The target was the J domain of mouse DnaJ homolog subfamily C member 30, mitochondrial.

Target sequence, whose residues carry no prefix: ALYELLGVPSTATQAQIKAAYYRQSFLYHPDRNPGSAEAAERFTRVSEAYLVLGSTILRRKYDRGL

Starting antibody Fv, with heavy (H:) and light (L:) chains each numbered sequentially: VH: EVQLVESGGGLVQPGGSLRLSCAASGFTFSGYSMNWVRQAPGKGLEWVSYIFNKDGIPYYADSVKGRFTISRDNAKNSLYLQMNSLRAEDTAVYYCARGSGDGGSSGSGDFFKYWGQGTLVTVSS VL: DIVMTQSPLSLPVTPGEPASISCRSSQSLQLSEDKIYLDWYLQKPGQSPQLLIYLASNRASGVPDRFSGSGSGTDFTLKISRVEAEDVGVYYCMQGLFLFTFGQGTRLEIK

A model of the two together, with the target as the first chain:
Amino acid sequence: ALYELLGVPSTATQAQIKAAYYRQSFLYHPDRNPGSAEAAERFTRVSEAYLVLGSTILRRKYDRGL
Amino acid sequence: EVQLVESGGGLVQPGGSLRLSCAASGFTFSGYSMNWVRQAPGKGLEWVSYIFNKDGIPYYADSVKGRFTISRDNAKNSLYLQMNSLRAEDTAVYYCARGSGDGGSSGSGDFFKYWGQGTLVTVSS
Amino acid sequence: DIVMTQSPLSLPVTPGEPASISCRSSQSLQLSEDKIYLDWYLQKPGQSPQLLIYLASNRASGVPDRFSGSGSGTDFTLKISRVEAEDVGVYYCMQGLFLFTFGQGTRLEIK
Repeated sequence: ALYELLGVPSTATQAQIKAAYYRQSFLYHPDRNPGSAEAAERFTRVSEAYLVLGSTILRRKYDRGL
Repeated sequence: EVQLVESGGGLVQPGGSLRLSCAASGFTFSGYSMNWVRQAPGKGLEWVSYIFNKDGIPYYADSVKGRFTISRDNAKNSLYLQMNSLRAEDTAVYYCARGSGDGGSSGSGDFFKYWGQGTLVTVSS
Repeated sequence: DIVMTQSPLSLPVTPGEPASISCRSSQSLQLSEDKIYLDWYLQKPGQSPQLLIYLASNRASGVPDRFSGSGSGTDFTLKISRVEAEDVGVYYCMQGLFLFTFGQGTRLEIK
């Protein structure tokens, strides 16, 4: 689930979601993890999670199963 | 030869704004993350801001969040730091430093191998 | 936030003698067995900082072999086997695991 990918509870504020995204992005960014398929996959999943949870509109739809 | 040349420093009043530039040459600029590091007179080094090369995701020290904006223009081989709401404690020499590369010879970890000469920012009434 | 603590802060050394600088982090800087995000820099008087050691133990290109780095986890050491006059300056450790934090610096001087 998207909340677990970012390591935040489903009750997290938008600020907490953004902070978690920035932390995970820094740790697993391809520029800092050259040649690591695991880091690249995690970075992609974290980025996709933030596209949804970082938008109040898309987050609301996700939380309702839409 | 790798060169980083900062410019745009000067005297500014508290609450004012200033924009620093760093001109890069001697390497493929678009392949490297970039940094600003500052040093207050007589003090140690303080990291200020970082920007990744591919997606341009920026990071900031807590002391400058909300006031400073890092950006880059890969077509001009240039790194920028927009500094707003300046305070006396922002007085420092500001260095541009090259970070990690994405497929170059330094593709492991972030370490700052190349630094500019610095540009002095003085925030004073 | 990761806090970096250096000791000593001032290090007078006789030329030809060894020197040792300690750096301690508030959190482990080791992401994996071979990724230790600890670097060492030297700032000579009037100059920009220069990289000495990266990833705890790797000497940067052009750095003399009298400089060596060691350590893991939270404890790190920079050693200079025989101090020379050109080694004068301020030495900084830096963590790069999450964001970047410098230690306070160690001023090495010839006594």

All structures and binding outcomes here were predicted by computation, and none was measured.

The first candidate, H:P58R/L:Y37M/L:G96R, ranked about level with the starting design. Position L:96 in CDR-L3 hydrogen-bonded to R32 through its backbone, which arginine could do as well as glycine. Positions H:58 and L:37 only grazed Y22 and R32, respectively, before and after, while H:S100 lost its hydrogen bond to the D31 backbone. The starting sequence remained the working design.

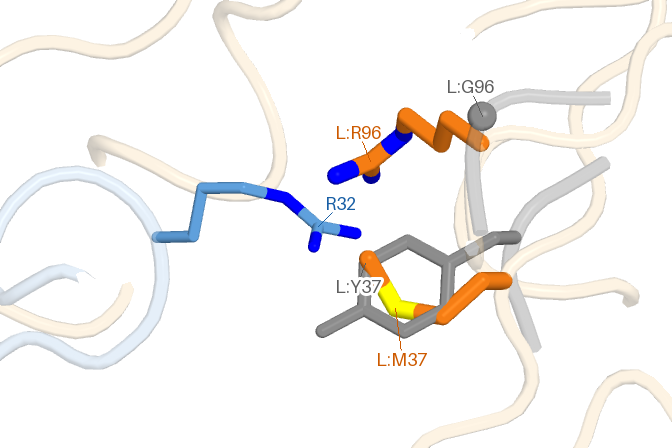
L:G96R and L:Y37M beside R32, with old side chains in gray, new ones in orange and target residues in blue. Each close-up shows one of several predicted models, with close polar atoms joined by dashes; only those that persist from model to model count as bonds in the text.

H:Y50W/H:S100N was predicted to bind far worse. H:Y50 in CDR-H2 had rested against F26, and H:S100 in CDR-H3 had bonded to the D31 backbone. The candidate could not be placed reliably on the target, so its new contacts were unknown. The larger tryptophan may have crowded F26, but either replacement could have been responsible.

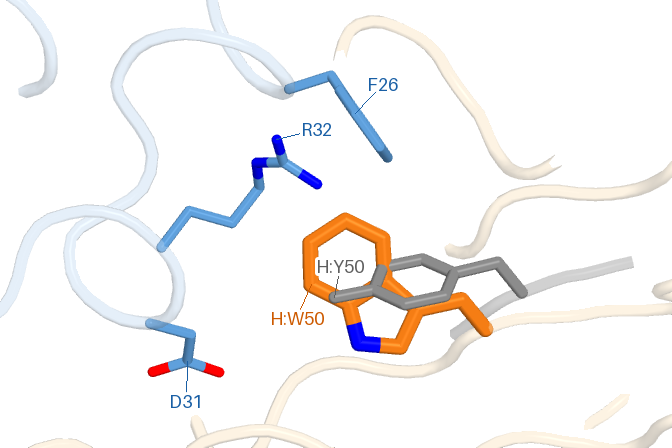
H:Y50W with F26, D31 and R32.

With H:G107I/L:F98L, the modelled interaction became much weaker. L:F98 had lain against R23 and F26, whereas H:G107 had only brushed P34. No dependable binding geometry emerged. Leucine offers less flat surface than phenylalanine, and isoleucine restricts a loop far more than glycine does, so both were plausible causes.

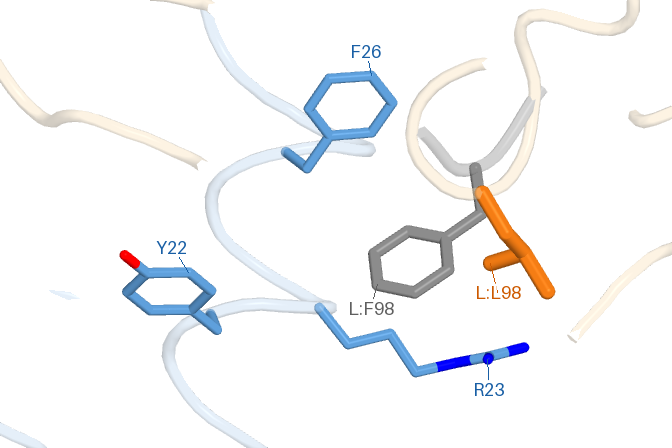
L:F98L near Y22, R23 and F26.

H:F52H/H:S108N ranked far lower. H:F52 had touched F26, H29, D31 and R32, while H:S108 sat at the fringe near P34. The broad reach of H:F52 made its smaller, more polar replacement a suspect, but there was no trustworthy model of the complex to confirm this.

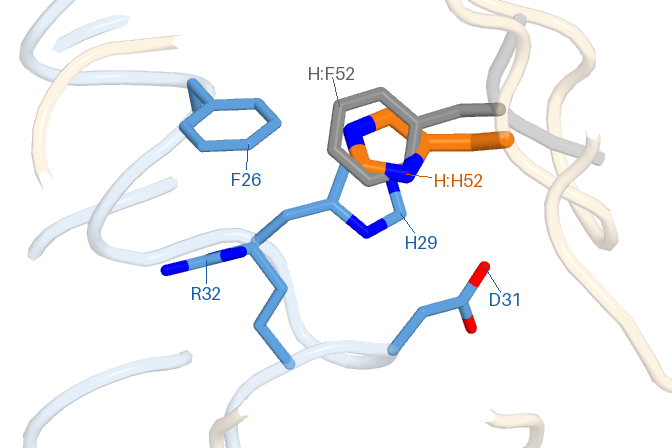
H:F52H among F26, H29, D31 and R32.

H:Y59F/L:L99M left predicted binding about unchanged. Removing the hydroxyl of H:Y59 removed its hydrogen bonds to the backbone of Y22 and F26, yet the ring still lay against both of these helical residues. L:M99 made less contact with F26 than leucine had, and the H:S100 bond to D31 disappeared. The hydroxyl therefore seemed dispensable, although the candidate was not kept.

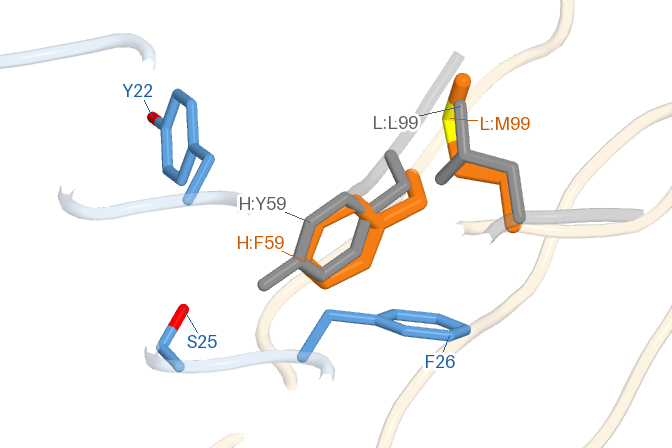
H:Y59F and L:L99M alongside Y22, S25 and F26.

H:G101E/H:G109V/L:F98H was predicted to weaken binding greatly. The two CDR-H3 glycines had skimmed D31 and R32, respectively, and L:F98 had covered R23 and F26. The new complex was too uncertain to interpret. Repulsion between glutamate and D31 was one possible cause, and stiffening of the loop was another.

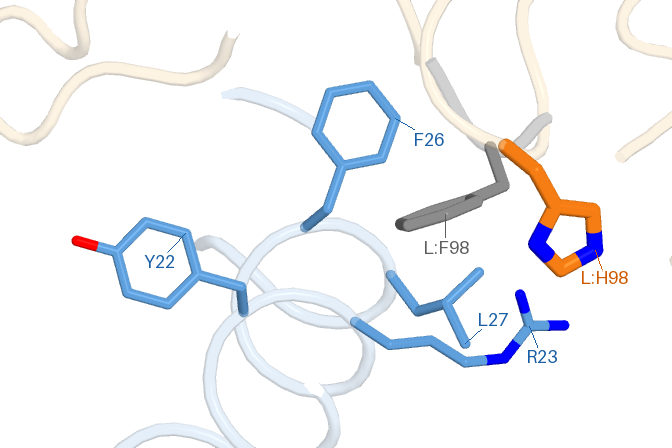
L:F98H, overlaid on the earlier design's pose, with Y22, R23, F26 and L27.

H:D55E/H:D110Y ranked much the same as the working design and was set aside. H:D55 had touched and hydrogen-bonded to the loop residue H29, whereas the longer glutamate only grazed H29 and F43. H:Y110 gave up the aspartate's salt bridge and close contact with R32. The contacts did not explain why these losses cost so little.

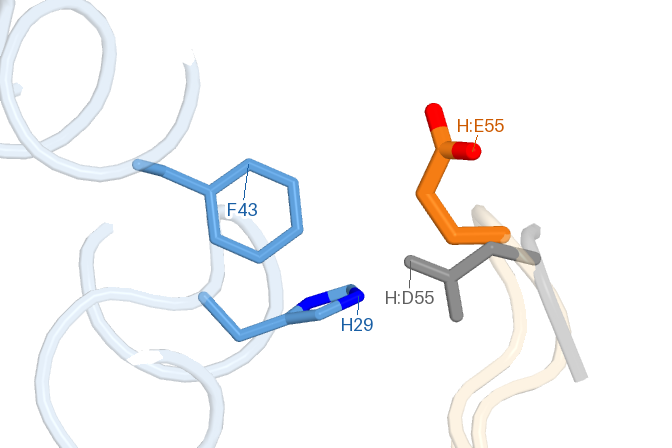
H:D55E near H29 and F43.

For H:F52Q/L:G96A, the modelled interaction held about steady, and the working design stayed as it was. Glutamine kept close contact with H29 but not with F26, D31 or R32, and L:A96 preserved the backbone hydrogen bond to R32. An aromatic ring at H:52 thus appeared not to be essential, so lost packing alone was a poor explanation for the earlier histidine result.

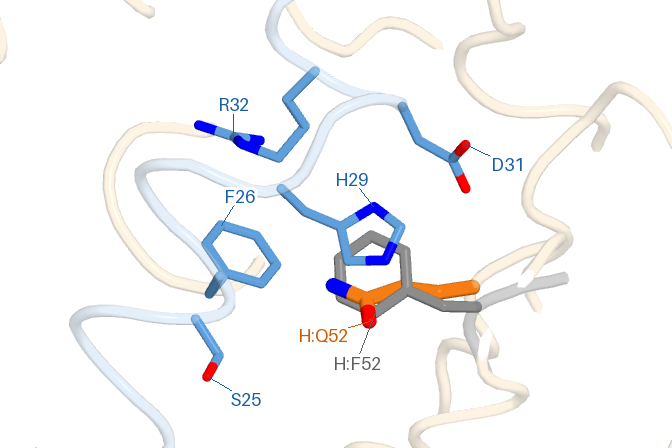
H:F52Q with S25, F26, H29, D31 and R32.

L:F98D/L:L99V was predicted to strengthen binding and became the working design. Where phenylalanine had leaned on R23 and F26, L:D98 formed a salt bridge with R23. The shorter L:V99 scarcely reached F26. Elsewhere, H:I57 gained contact with F43, and L:L97 lost its backbone hydrogen bond to R32. Pairing a carboxylate with the positively charged arginine was the likeliest source of the gain, though the two replacements were not tested separately.

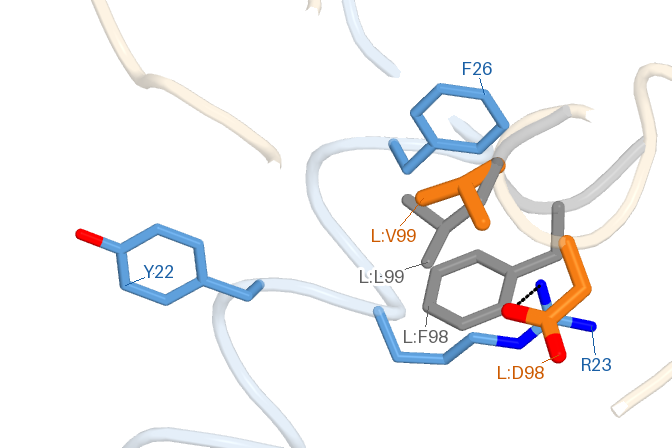
L:F98D and L:L99V beside Y22, R23 and F26.

H:Y59S/L:K35R/L:D98A ranked far lower than this new working design and gave no reliable bound structure. Serine removed the ring that had met Y22 and F26, and alanine removed the charge that had paired with R23. Those losses probably mattered more than the conservative change at L:35 in CDR-L1, which had been only loosely in touch with R32 and N33.

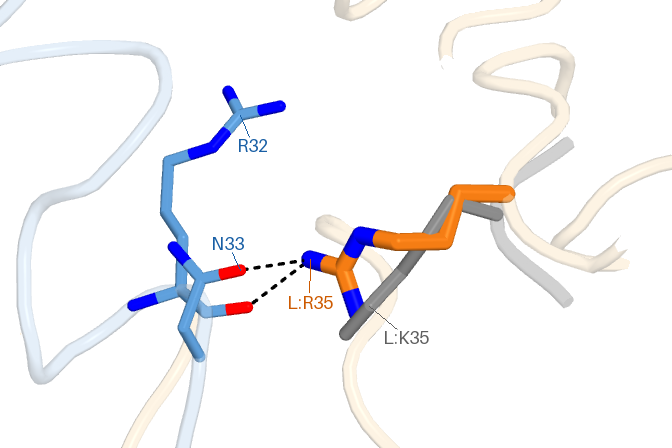
L:K35R near R32 and N33.

H:K54S/H:I57M/H:G104S was predicted to bind better, and all three replacements were carried forward. H:K54 had made no lasting contact, but serine hydrogen-bonded to D31 through both its backbone and its side chain, while H:N53 lost a bond to that residue. H:I57 had touched Y22 and F43, and the flexible methionine lay along Y21, Y22 and S25 instead. H:S104 merely brushed P34. A short donor suited to a carboxylate and a better fit along the helix could both have contributed.

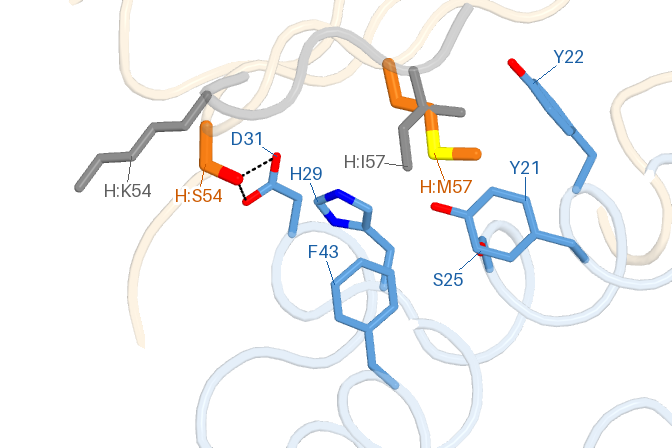
H:I57M and H:K54S with Y21, Y22, S25, H29, D31 and F43.

The modelled interaction grew far weaker with H:Y50F/H:Y59T/L:L97F. H:F50 still met F26, but H:T59 lost the tyrosine's hold on Y22 and F26, and H:D55 no longer rested on H29. New contacts from L:F97 to L27, L:L31 to Y28 and L:Y37 to R32 did not compensate. Together with the serine and phenylalanine variants, this suggested that H:59 needed its ring.

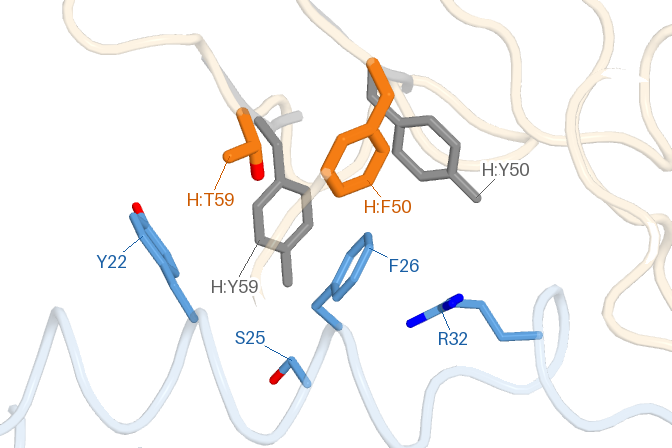
H:Y59T and H:Y50F near Y22, S25, F26 and R32.

H:F52R/H:M57D was predicted to weaken binding sharply, and no credible arrangement of the complex was found. Arginine brought a positive charge to a position that had touched R32, and aspartate replaced the nonpolar chain lying on Y21, Y22 and S25. Charged groups are costly to shield from water without a partner, which may have counted against both.

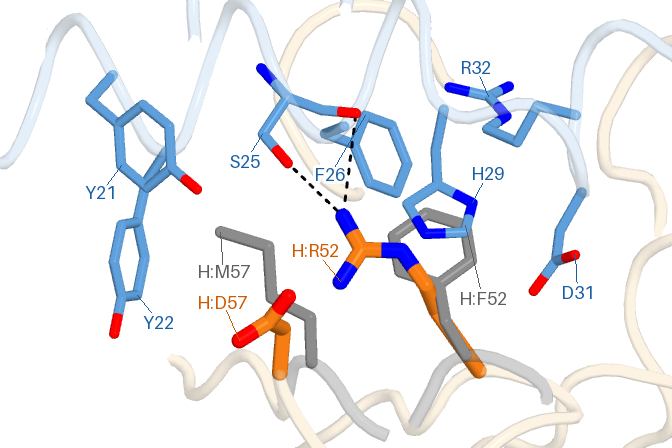
H:F52R and H:M57D with Y21, Y22, S25, F26, H29, D31 and R32.

H:M57E/H:S104K ranked much lower. Glutamate retained the contact with Y22 but lost Y21 and S25, and H:K104 lost the serine's faint contact with P34. Both acidic replacements at H:57 had now accompanied large declines, consistent with this tyrosine-rich patch preferring a nonpolar partner, although neither was tried alone.

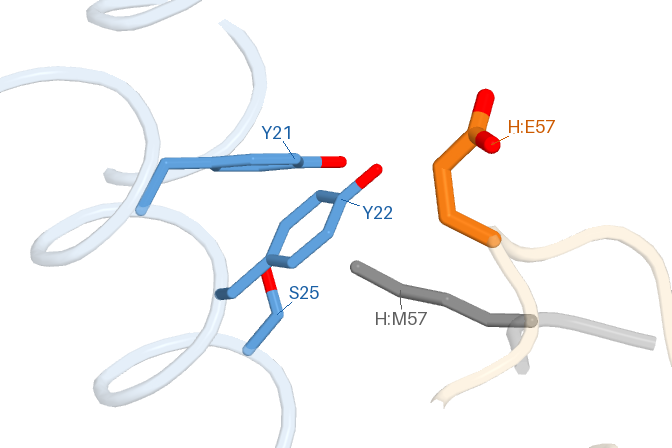
H:M57E beside Y21, Y22 and S25.

H:F52H/H:Y59F/H:G101D was predicted to bind much worse. Histidine kept H29 and R32 but let go of F26 and D31. H:F59 stayed against Y22 and F26 without the hydrogen bonds, and H:D101 found no stable partner where glycine had skimmed D31. Because H:Y59F had been tolerated earlier, suspicion fell on the histidine or on the added acid near D31.

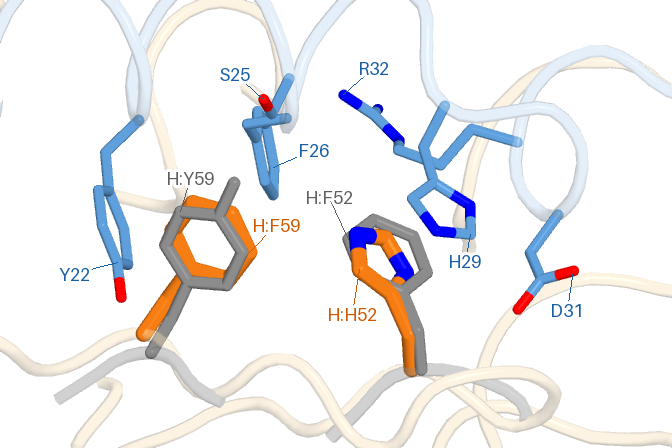
H:F52H and H:Y59F with Y22, S25, F26, H29, D31 and R32.

H:Y50H/H:Y59F ranked higher and became the working design. The smaller ring of H:H50 maintained contact with F26, and H:F59 again kept Y22 and F26 while shedding the backbone hydrogen bonds. H:D110 also lost its salt bridge with R32, so the contacts offered no clear reason for the gain. Since H:Y59F had brought no improvement in other combinations, the histidine or the pairing may have been what helped.

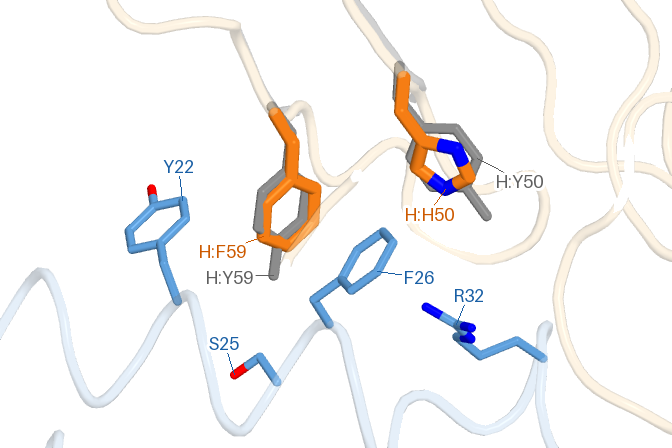
H:Y59F and H:Y50H alongside Y22, S25, F26 and R32.

H:S54L/L:Y37H was predicted to weaken binding and was not kept. Leucine retained the backbone hydrogen bond to D31 and added contact with H29 and P30, but it could not supply the serine's side-chain bond. L:H37 traded contact with L27 for a hydrogen bond to R32. Packing of H:N53 against D31 and L:D98 against R23 was also lost. These losses apparently outweighed both the new contacts and the easing of a like-charge approach between H:D55 and D31.

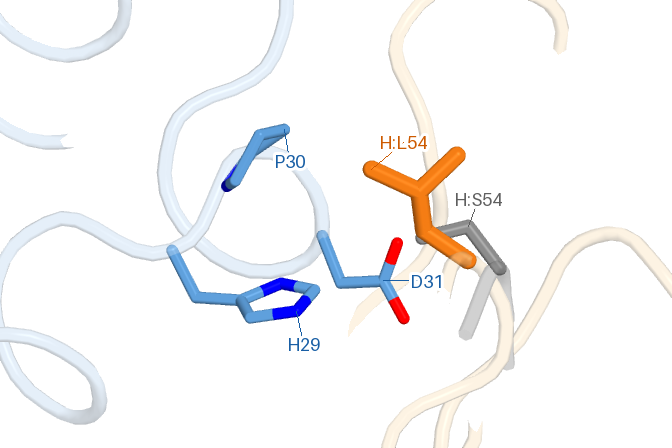
H:S54L near H29, P30 and D31.

The best design overall carried H:Y50H/H:K54S/H:I57M/H:Y59F/L:F98D/L:L99V. It ranked far higher than the starting design, and its interface was predicted with confidence.

Final sequences: VH: EVQLVESGGGLVQPGGSLRLSCAASGFTFSGYSMNWVRQAPGKGLEWVSHIFNSDGMPFYADSVKGRFTISRDNAKNSLYLQMNSLRAEDTAVYYCARGSGDGSSSGSGDFFKYWGQGTLVTVSS VL: DIVMTQSPLSLPVTPGEPASISCRSSQSLQLSEDKIYLDWYLQKPGQSPQLLIYLASNRASGVPDRFSGSGSGTDFTLKISRVEAEDVGVYYCMQGLDVFTFGQGTRLEIK

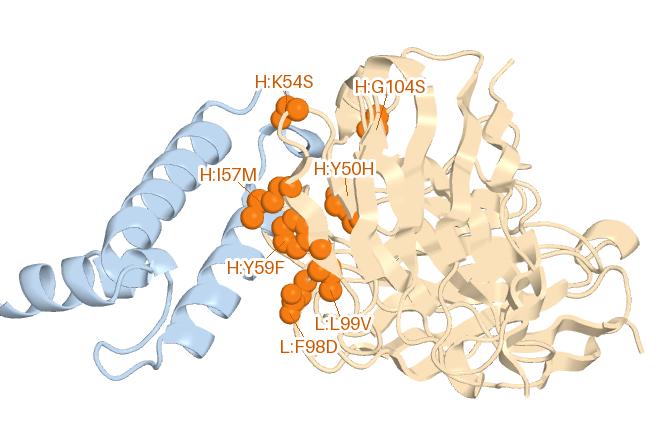
The whole final complex, with the target in pale blue, the binder in pale orange and the side chains that differ from the start as orange spheres.

The predictions favored a binder that covered the target's helical aromatic residues with rings and nonpolar side chains. F26 was surrounded by H:H50, H:F52, H:F59, L:V99 and L:F100, while H:M57 spanned Y21, Y22 and S25, and L:L31, L:Y37 and L:L97 covered L27. Position H:59 appeared to need an aromatic ring but no hydroxyl. The best design had a compact ring at H:50, a flexible nonpolar chain at H:57 and phenylalanine at H:52, where glutamine was also tolerated.

Around that core, the predictions favored small polar partners for the target's charges: serine at H:54 for D31, and aspartate at L:98 beside R23, although the final model showed that pair in contact without a clear salt bridge. R32 was held by backbone hydrogen bonds from L:G96 and H:G109, and its salt bridge seemed optional.

The changes to avoid, each inferred from candidates with several replacements, were small side chains at H:59, acids at H:57 or H:101, histidine or arginine at H:52, tryptophan at H:50, leucine at H:54, and leucine, histidine or alanine at L:98.